Biochemist: What stands out at this site is a tryptophan on a strand of the target, a broad, flat side chain with aromatic and aliphatic neighbours. The target is a chalcone isomerase domain-containing protein from Gammaproteobacteria, and the binder is a 79-residue minibinder. Here are the sequences, each numbered from one.

Target: MYKWFCLCFLLISSTVLASPIRDLSKVGTGEMSYLFWTIYEAEYYSGQHAITGEPDKNRQALKIEYLKSIESKALIQATIEQWQHLNYDANDIEQWAASLENLWPNVEPGNTLTLLLEEDGRSEFYFNNELIGTIRSESFGTAFLSIWLSEKTSEPELRRQLLGLNR

Starting binder: SIFAKALEKLKKLAKKNFPSPEELKSAILELLEDMREKNDDNDEERREEIERFVDAVSEAIENGKMTISQLDFLLSILN

Predicted complex (target, then binder):
């Protein structure tokens, strides 16, 4: 049992890093649950048009806080399956998944993994607010966000919550 | 753990050739019932969690509302 060791690690890592997305506006928040278990909480962020106040999708972010311990291999496999569900090209999926294989860590409850899609189309990943890598393929960020935000998402209730379509 | 053992058995089932999807479903339901039968943890709360898992997952599998991949994922995070 590594329960006590995990607690000590969490206490040691409780130092606060500046949020990489503090200049973005939260659009919505939602939970991913499977049966009786909440797997993670997600928050979707975007810039705002200065005049209209409408979401400005030049910069977007998705922040996920995990509530379960999940191996990186399982996270990547779930991501692959969601891209397959959305009918993305198999060669694109393979290249995108390869980008994640040496990037994503295992996660534990309270850990956060954040994607920031920058104006130039690159994607930055943050683990507990620390930059862990950049994916420069311009198609990756949109494809990754579409897992949650597409009208064809496997989780339409979560999509509505993230887009602020519920009160 | 009982979830880890179930995951190992599920991976073995996924490698087998089944004549029909119905036979694969039956094998998965049998695996889940085996989990219930072997549920002898000393912790009552843990035993109740396993019972709820078997009830909900068996219903979802039987009704076509959960894929093998989703079951694999769920077992991997509950162990």

Structural biologist: Nothing here comes from the bench: a structure prediction model supplies the poses, and its interface score decides each call. Whether any of these designs really binds is unknown. At the start, the binder's helices 3 and 4 cover the site. Phe53, Leu74 and Leu78 lie against the target's Trp37, and Glu49 hydrogen-bonds to it. Each variant is compared with the incumbent, the best design so far, and replaces it only if predicted to be better.

Biochemist: What's the likely effect of arginine 52 to isoleucine, phenylalanine 53 to methionine and isoleucine 77 to tyrosine together?

Structural biologist: Likely a large loss in predicted binding, so the incumbent stays. On helix 3, Arg52 rests against the target's Phe36 and Phe53 against its Trp37; on helix 4, Ile77 meets Ile39 and Ile70. With all three changed, the model no longer places the binder with confidence. One possible reason is that tyrosine brings bulk and a polar hydroxyl to a spot lined by two isoleucines, but the changes can't be separated.

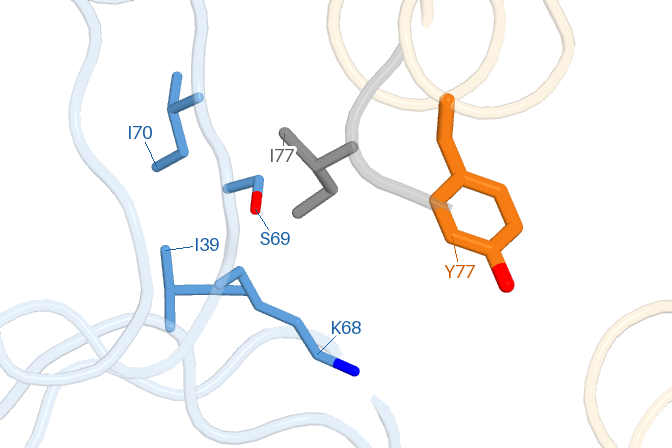
Isoleucine 77 to tyrosine, laid onto the earlier design's pose, with the old side chain gray, the new one orange and the target's Ile39, Lys68, Ser69 and Ile70 blue. Each close-up shows one of several predicted models, with close polar atoms joined by dashes; some don't hold up in repeat predictions, and the text doesn't count them.

Biochemist: So if I introduce glutamine 70 to asparagine, leucine 74 to valine, isoleucine 77 to leucine and leucine 78 to phenylalanine, does binding go down?

Structural biologist: Yes, it is predicted to drop sharply, and the incumbent is kept. All four sit on helix 4. Leu74 touches the target's Tyr34 and Trp37, Leu78 also meets Trp37, Ile77 covers Ile39 and Ile70, and Gln70 only grazes Tyr34. The variant has no reliable pose. The replacements at 74, 77 and 78 are all still nonpolar, so I infer that shape matters here as well as greasiness.

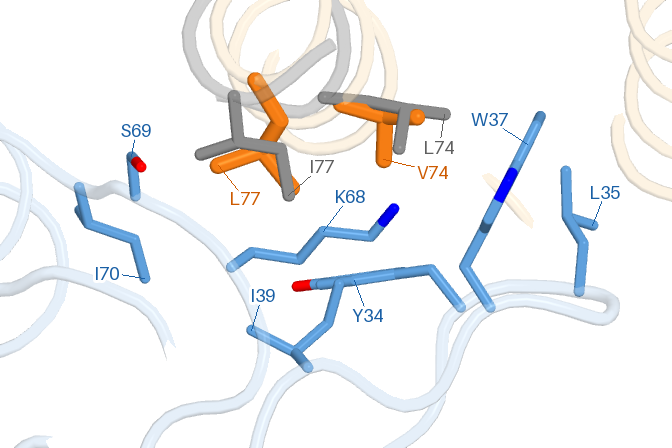
Isoleucine 77 to leucine and leucine 74 to valine, near the target's Tyr34, Leu35, Trp37, Ile39, Lys68, Ser69 and Ile70.

Biochemist: Does changing serine 69 to alanine, glutamine 70 to serine, leucine 74 to serine and isoleucine 77 to glycine reduce the binder's affinity for the target?

Structural biologist: Yes, the predicted affinity falls a long way, and the incumbent doesn't move. Ser69, at the start of helix 4, hydrogen-bonds to the target's Glu81, and alanine can't do that through its side chain. Leu74 and Ile77 supply nonpolar surface to Tyr34, Trp37, Ile39 and Ile70. Serine and glycine remove most of it, which is probably costly. The binder's placement becomes uncertain.

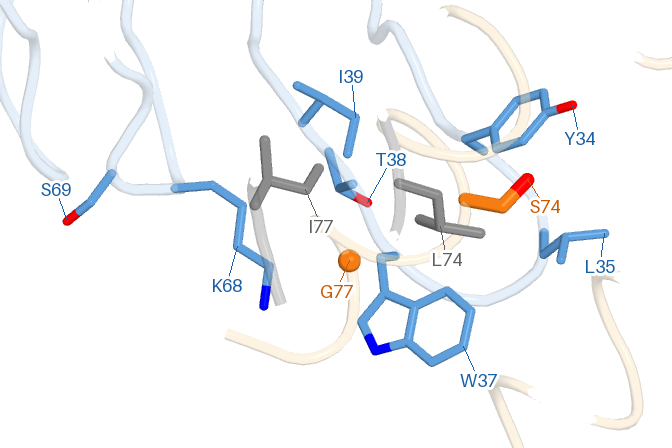
Isoleucine 77 to glycine and leucine 74 to serine, laid onto the earlier design's pose, near the target's Tyr34, Leu35, Trp37, Thr38, Ile39, Lys68 and Ser69.

Biochemist: Would the variant with arginine 52 to methionine, methionine 66 to valine and leucine 74 to valine bind better or worse than the incumbent?

Structural biologist: Much worse, by prediction, so it is set aside. Arg52 lies on the target's Phe36, Met66 reaches Leu35 from the loop between helices 3 and 4, and Leu74 spans Tyr34 and Trp37. None of these contacts can be relied on in the variant. Valine is shorter than either residue it replaces, so lost reach is a fair guess, though the arginine change may contribute.

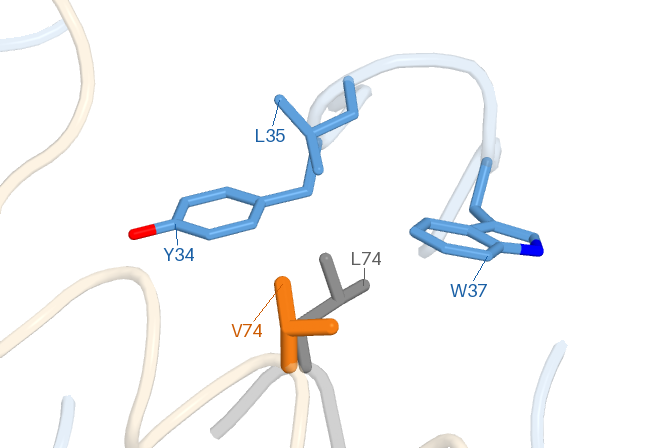
Leucine 74 to valine, near the target's Tyr34, Leu35 and Trp37.

Biochemist: Does combining glutamate 49 to glutamine, methionine 66 to phenylalanine, phenylalanine 73 to glycine and leucine 74 to phenylalanine compromise recognition of the target?

Structural biologist: Yes, recognition is predicted to be badly compromised, and the incumbent stands. Phe73 on helix 4 sits against the target's Ile70 and Ala74, and glycine leaves that space empty, a likely part of the loss. Glu49's hydrogen bond to Trp37, Met66's contact with Leu35 and Leu74's place beside Tyr34 and Trp37 are disturbed at the same time, and the model settles on no dependable pose.

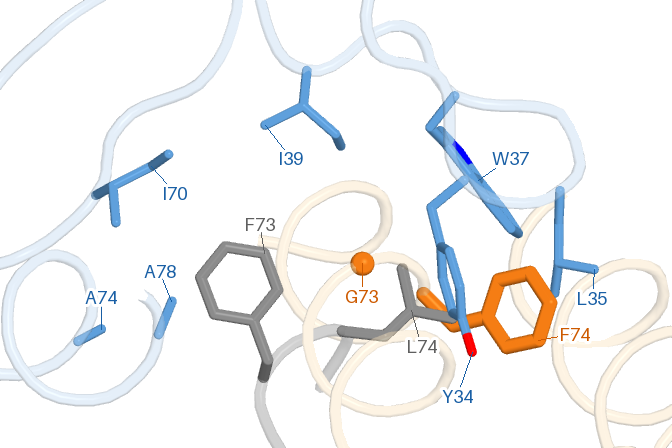
Leucine 74 to phenylalanine and phenylalanine 73 to glycine, laid onto the earlier design's pose, near the target's Tyr34, Leu35, Trp37, Ile39, Ile70, Ala74 and Ala78.

Biochemist: Would lysine 9 to alanine, alanine 56 to glutamate, valine 57 to alanine and isoleucine 77 to valine be considered an affinity-maturing set of changes?

Structural biologist: Yes, the model predicts better binding, and all four changes enter the incumbent. Residue 56, on helix 3, touches the target's Leu35 and Phe36 before and after. Val77 keeps Ile70 but trades Ile39 for Lys68. Residue 57 only brushes Leu35, and residue 9, on helix 1, has no steady contact. Nearby, Glu49 now reaches Phe36, while Phe53 and Leu74 reach Leu35. That fuller contact may explain the gain, but no single change can claim it.

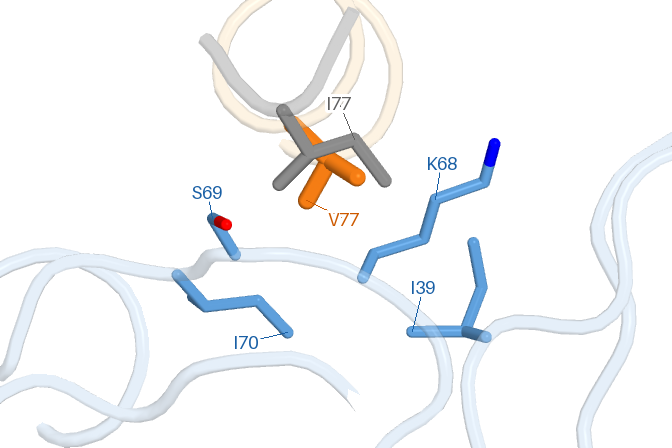
Isoleucine 77 to valine, near the target's Ile39, Lys68, Ser69 and Ile70.

Biochemist: What's the likely effect of arginine 52 to glutamine, phenylalanine 53 to tyrosine and glutamate 56 to glutamine?

Structural biologist: Likely a large loss, so the incumbent is unchanged. These helix 3 residues cover the target's Leu35, Phe36 and Trp37, and the variant's pose can't be trusted. Two of the changes erase a charge and the third adds a hydroxyl to a ring lying on Leu35 and Trp37. Any of them could be responsible.

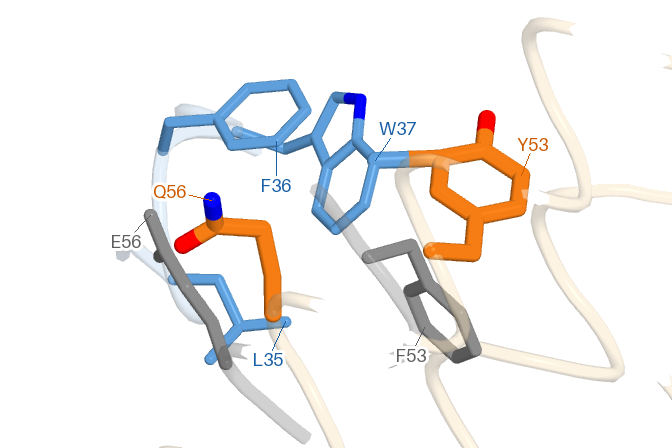
Phenylalanine 53 to tyrosine and glutamate 56 to glutamine, near the target's Leu35, Phe36 and Trp37.

Biochemist: So if I introduce glutamate 49 to methionine, arginine 52 to tyrosine, phenylalanine 53 to valine and leucine 74 to tryptophan, does binding go down?

Structural biologist: Yes, steeply, according to the model, and the incumbent holds. All four residues surround the target's Trp37 or its neighbour Phe36. Valine gives up the ring at 53, while tryptophan is far bulkier than the leucine at 74, which touches Tyr34, Leu35 and Trp37. A mismatch of sizes is a plausible reason for the lost pose.

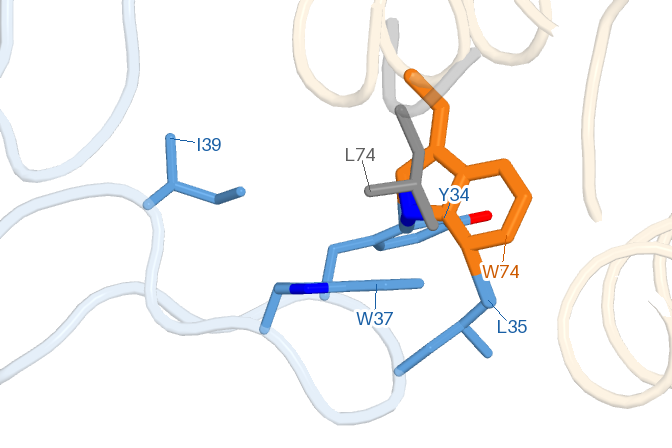
Leucine 74 to tryptophan, near the target's Tyr34, Leu35, Trp37 and Ile39.

Biochemist: Does the pair phenylalanine 53 to tyrosine and glutamate 56 to lysine reduce the binder's affinity for the target?

Structural biologist: Yes, the predicted reduction is large, and the pair is not carried forward. Here the pose survives: Tyr53 still lies on the target's Leu35 and Trp37, and Lys56 on Leu35 and Phe36. What disappears is Glu49's contact with Phe36. That is a small change for so large a drop, so the contacts explain it only partly. Reversing the charge at 56 may matter.

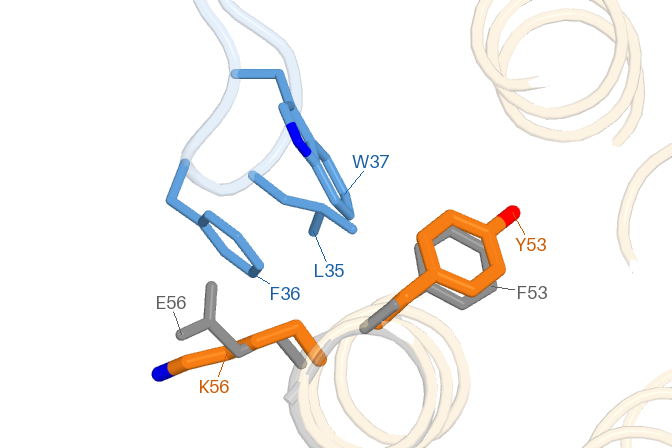
Phenylalanine 53 to tyrosine and glutamate 56 to lysine, near the target's Leu35, Phe36 and Trp37.

Biochemist: Would a variant with arginine 52 to phenylalanine, glutamate 56 to aspartate, serine 69 to histidine and leucine 78 to tyrosine bind better or worse than the incumbent?

Structural biologist: Far worse, as modelled, so the incumbent remains. Leu78, near the end of helix 4, lies on the target's Trp37, and tyrosine there adds size and a polar group, one possible problem. Arg52 and Glu56 cover Phe36, and Ser69 now has only a light touch on Glu81. With all four altered, the binder has no firm placement.

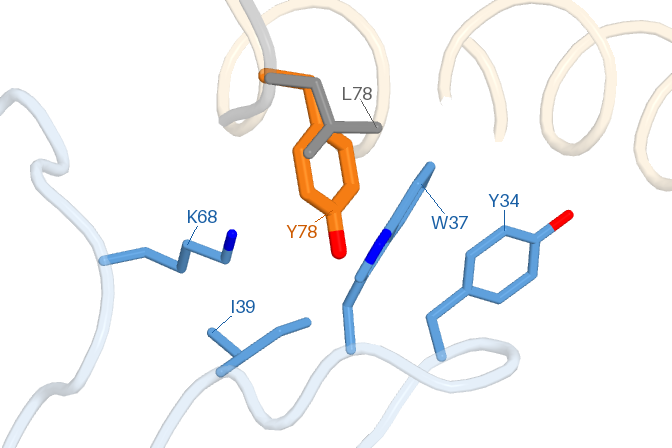
Leucine 78 to tyrosine, near the target's Tyr34, Trp37, Ile39 and Lys68.

Biochemist: Does changing phenylalanine 53 to arginine, serine 69 to arginine, valine 77 to histidine and leucine 78 to isoleucine compromise recognition of the target?

Structural biologist: Yes, severely, in the prediction, and none of it is kept. Phe53 is a nonpolar ring against the target's Leu35 and Trp37, and arginine puts a charge there, which probably hurts. Val77, beside Lys68 and Ile70, becomes a polar histidine as well. The pose is lost, and the individual effects are blurred together.

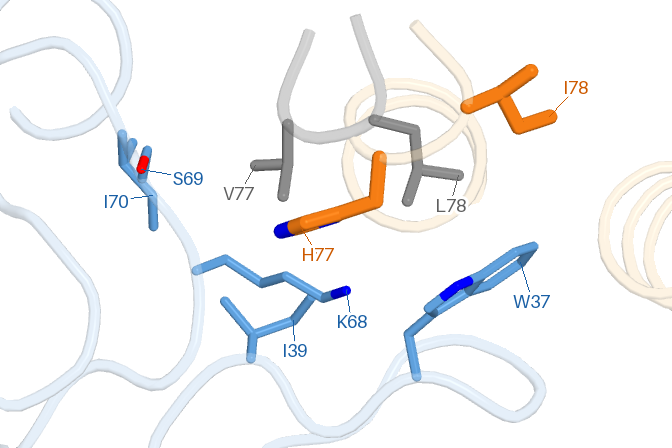
Valine 77 to histidine and leucine 78 to isoleucine, laid onto the earlier design's pose, near the target's Trp37, Ile39, Lys68, Ser69 and Ile70.

Biochemist: Would arginine 52 to tryptophan, phenylalanine 53 to aspartate, glutamine 70 to histidine and phenylalanine 73 to leucine be considered affinity-maturing?

Structural biologist: No, they are predicted to erode affinity heavily, and the incumbent stays put. In the incumbent, Phe73 touches the target's Tyr34, Ile39, Ile70, Ala74 and Ala78, so it is a central contact, and leucine offers no ring. Aspartate at 53 also sets a negative charge against Leu35 and Trp37, the likelier culprit. No trustworthy pose remains.

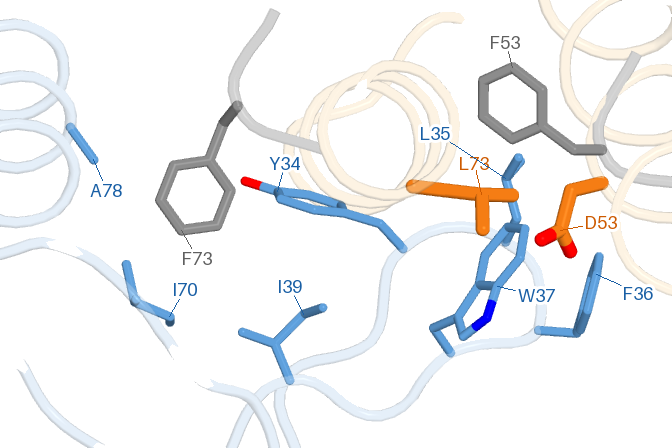
Phenylalanine 73 to leucine and phenylalanine 53 to aspartate, laid onto the earlier design's pose, near the target's Tyr34, Leu35, Phe36, Trp37, Ile39, Ile70 and Ala78.

Biochemist: What's the likely effect of isoleucine 28 to valine with serine 69 to glycine?

Structural biologist: Likely a gain in binding, so both changes join the incumbent. Residue 28, on helix 2, has no steady contact with the target, and residue 69 lightly touches Glu81 before and after. The contacts therefore don't explain the improvement, and the two changes can't be told apart.

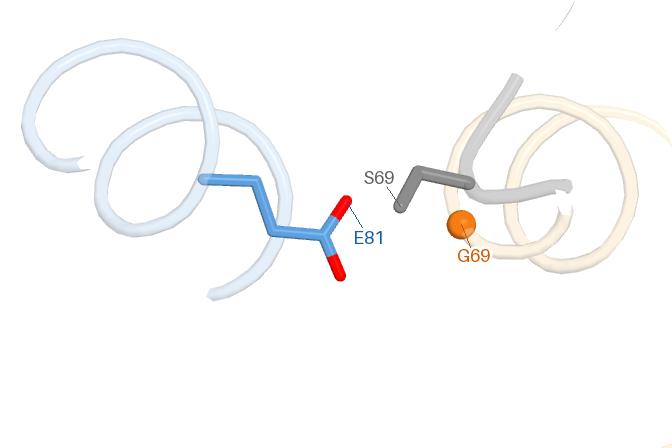
Serine 69 to glycine, near the target's Glu81.

Biochemist: So if I introduce phenylalanine 53 to isoleucine, alanine 60 to leucine, glutamine 70 to lysine and leucine 78 to isoleucine, does binding go down?

Structural biologist: Yes, it is expected to fall heavily, and the incumbent is retained. Ala60, further along helix 3, just meets the target's Leu35, so leucine may be too large there. Phe53 and Leu78 both lie on Trp37, and Gln70 rests on Tyr34. All those contacts become uncertain, with no way to rank the causes.

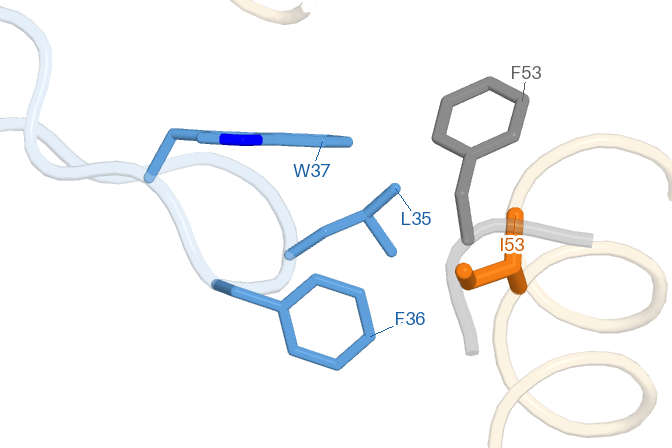
Phenylalanine 53 to isoleucine, near the target's Leu35, Phe36 and Trp37.

Biochemist: Does phenylalanine 53 to leucine, glutamate 56 to serine and phenylalanine 73 to tyrosine reduce the binder's affinity for the target?

Structural biologist: Yes, by a wide margin in the prediction, and the incumbent keeps its place. The pose holds, so the losses are visible. Leu53 keeps the target's Trp37 but drops Leu35. Tyr73 keeps Tyr34, Ala74 and Ala78 but drops Ile39 and Ile70. Glu49 leaves Phe36, while Ser56 still touches Leu35 and Phe36. Reduced nonpolar contact is the likely reason.

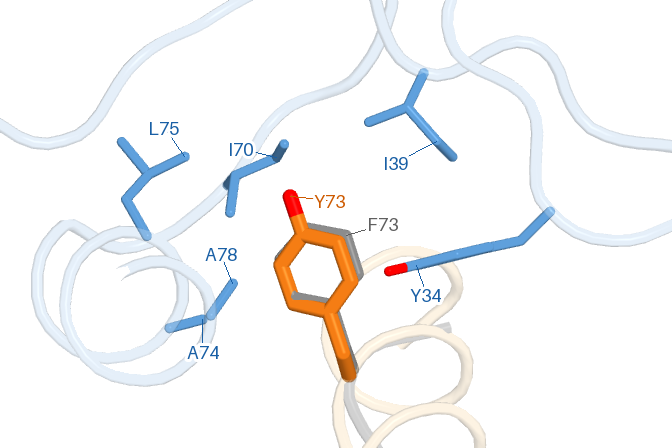
Phenylalanine 73 to tyrosine, near the target's Tyr34, Ile39, Ile70, Ala74, Leu75 and Ala78.

Biochemist: Would the variant with serine 26 to aspartate, glutamate 49 to leucine and aspartate 72 to asparagine bind better or worse than the incumbent?

Structural biologist: Better, the model predicts, so all three changes are carried forward. Residue 49, on helix 3, lies against the target's Phe36 and Trp37 both before and after. Leucine is nonpolar, like those rings, which may well suit it better than a charged glutamate. Residues 26 and 72 have no steady target contact, but their share in the gain is untested.

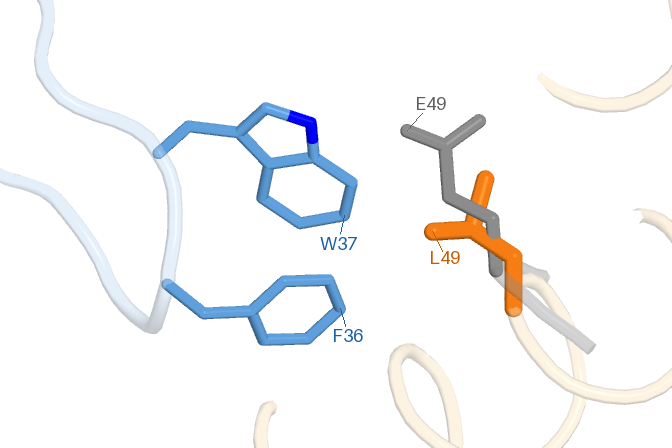
Glutamate 49 to leucine, near the target's Phe36 and Trp37.

Biochemist: Does glutamate 56 to leucine with phenylalanine 73 to glutamate compromise recognition of the target?

Structural biologist: Yes, the model predicts a severe loss, and the incumbent is unchanged. Phe73 sits among the target's Tyr34, Ile39, Ile70, Ala74 and Ala78, and a negative charge in such nonpolar surroundings is probably very unfavourable. Glu56, beside Leu35 and Phe36, changes too, so the blame may be shared. The binder's position is no longer predicted with confidence.

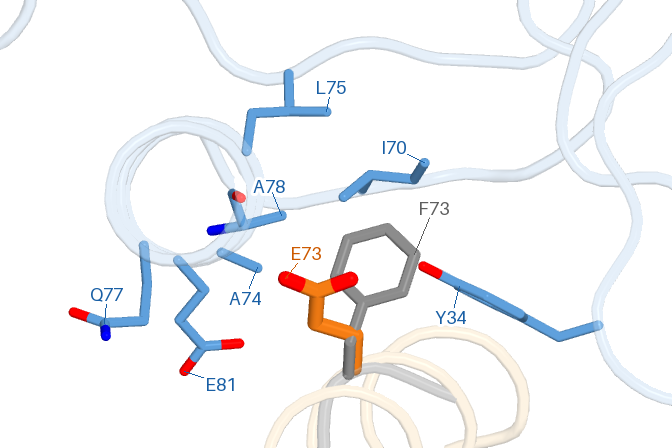
Phenylalanine 73 to glutamate, laid onto the earlier design's pose, near the target's Tyr34, Ile70, Ala74, Leu75, Gln77, Ala78 and Glu81.

Biochemist: Which design is the overall best, then?

Structural biologist: The incumbent carrying leucine 49, with the two earlier sets of accepted changes beneath it. It is predicted to be far better than the start, with a confident interface.

Best design: SIFAKALEALKKLAKKNFPSPEELKDAVLELLEDMREKNDDNDEERRELIERFVDEASEAIENGKMTIGQLNFLLSVLN

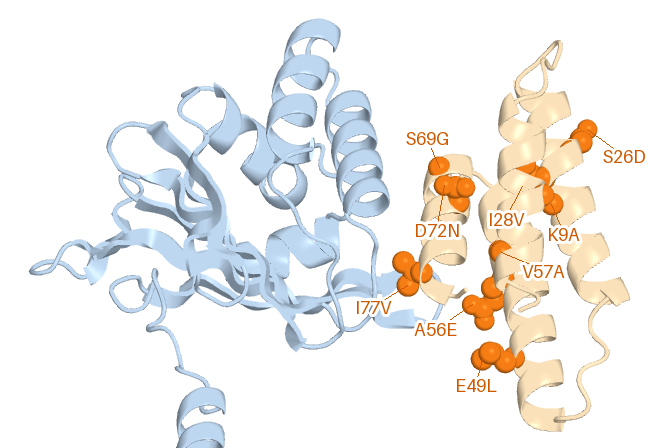
The whole final complex, with the target pale blue, the binder pale orange and the side chains that differ from the start shown as orange spheres.

Biochemist: What does this target want from a binder?

Structural biologist: The predictions favor a close-fitting, mostly nonpolar surface from helices 3 and 4. Phe73 is the broadest contact, filling the space between the target's Tyr34, Ile39, Ile70, Ala74 and Ala78; glycine, leucine, tyrosine and glutamate there all appear in losing variants. Phe53, Leu74 and Leu78 cover Trp37, and every replacement tried at those positions also sits in a losing variant, including nonpolar ones. Leucine at 49 fits the same aromatic patch.

Biochemist: And the edges?

Structural biologist: Keep Arg52 against Phe36, Met66 against Tyr34 and Leu35, and Gln70 against Tyr34, since no substitute tried there appears in a winning variant. Glutamate at 56 arrives with a gain, and every later replacement accompanies a loss. Position 77, by Lys68 and Ile70, favors a compact valine over tyrosine, leucine, glycine or histidine. Glycine is accepted at 69.

Biochemist: What should I avoid?

Structural biologist: Charge at 53 or 73, and swaps that alter the size of side chains facing Trp37. Hold all this with some doubt: every variant combines changes, so no position has been tested alone.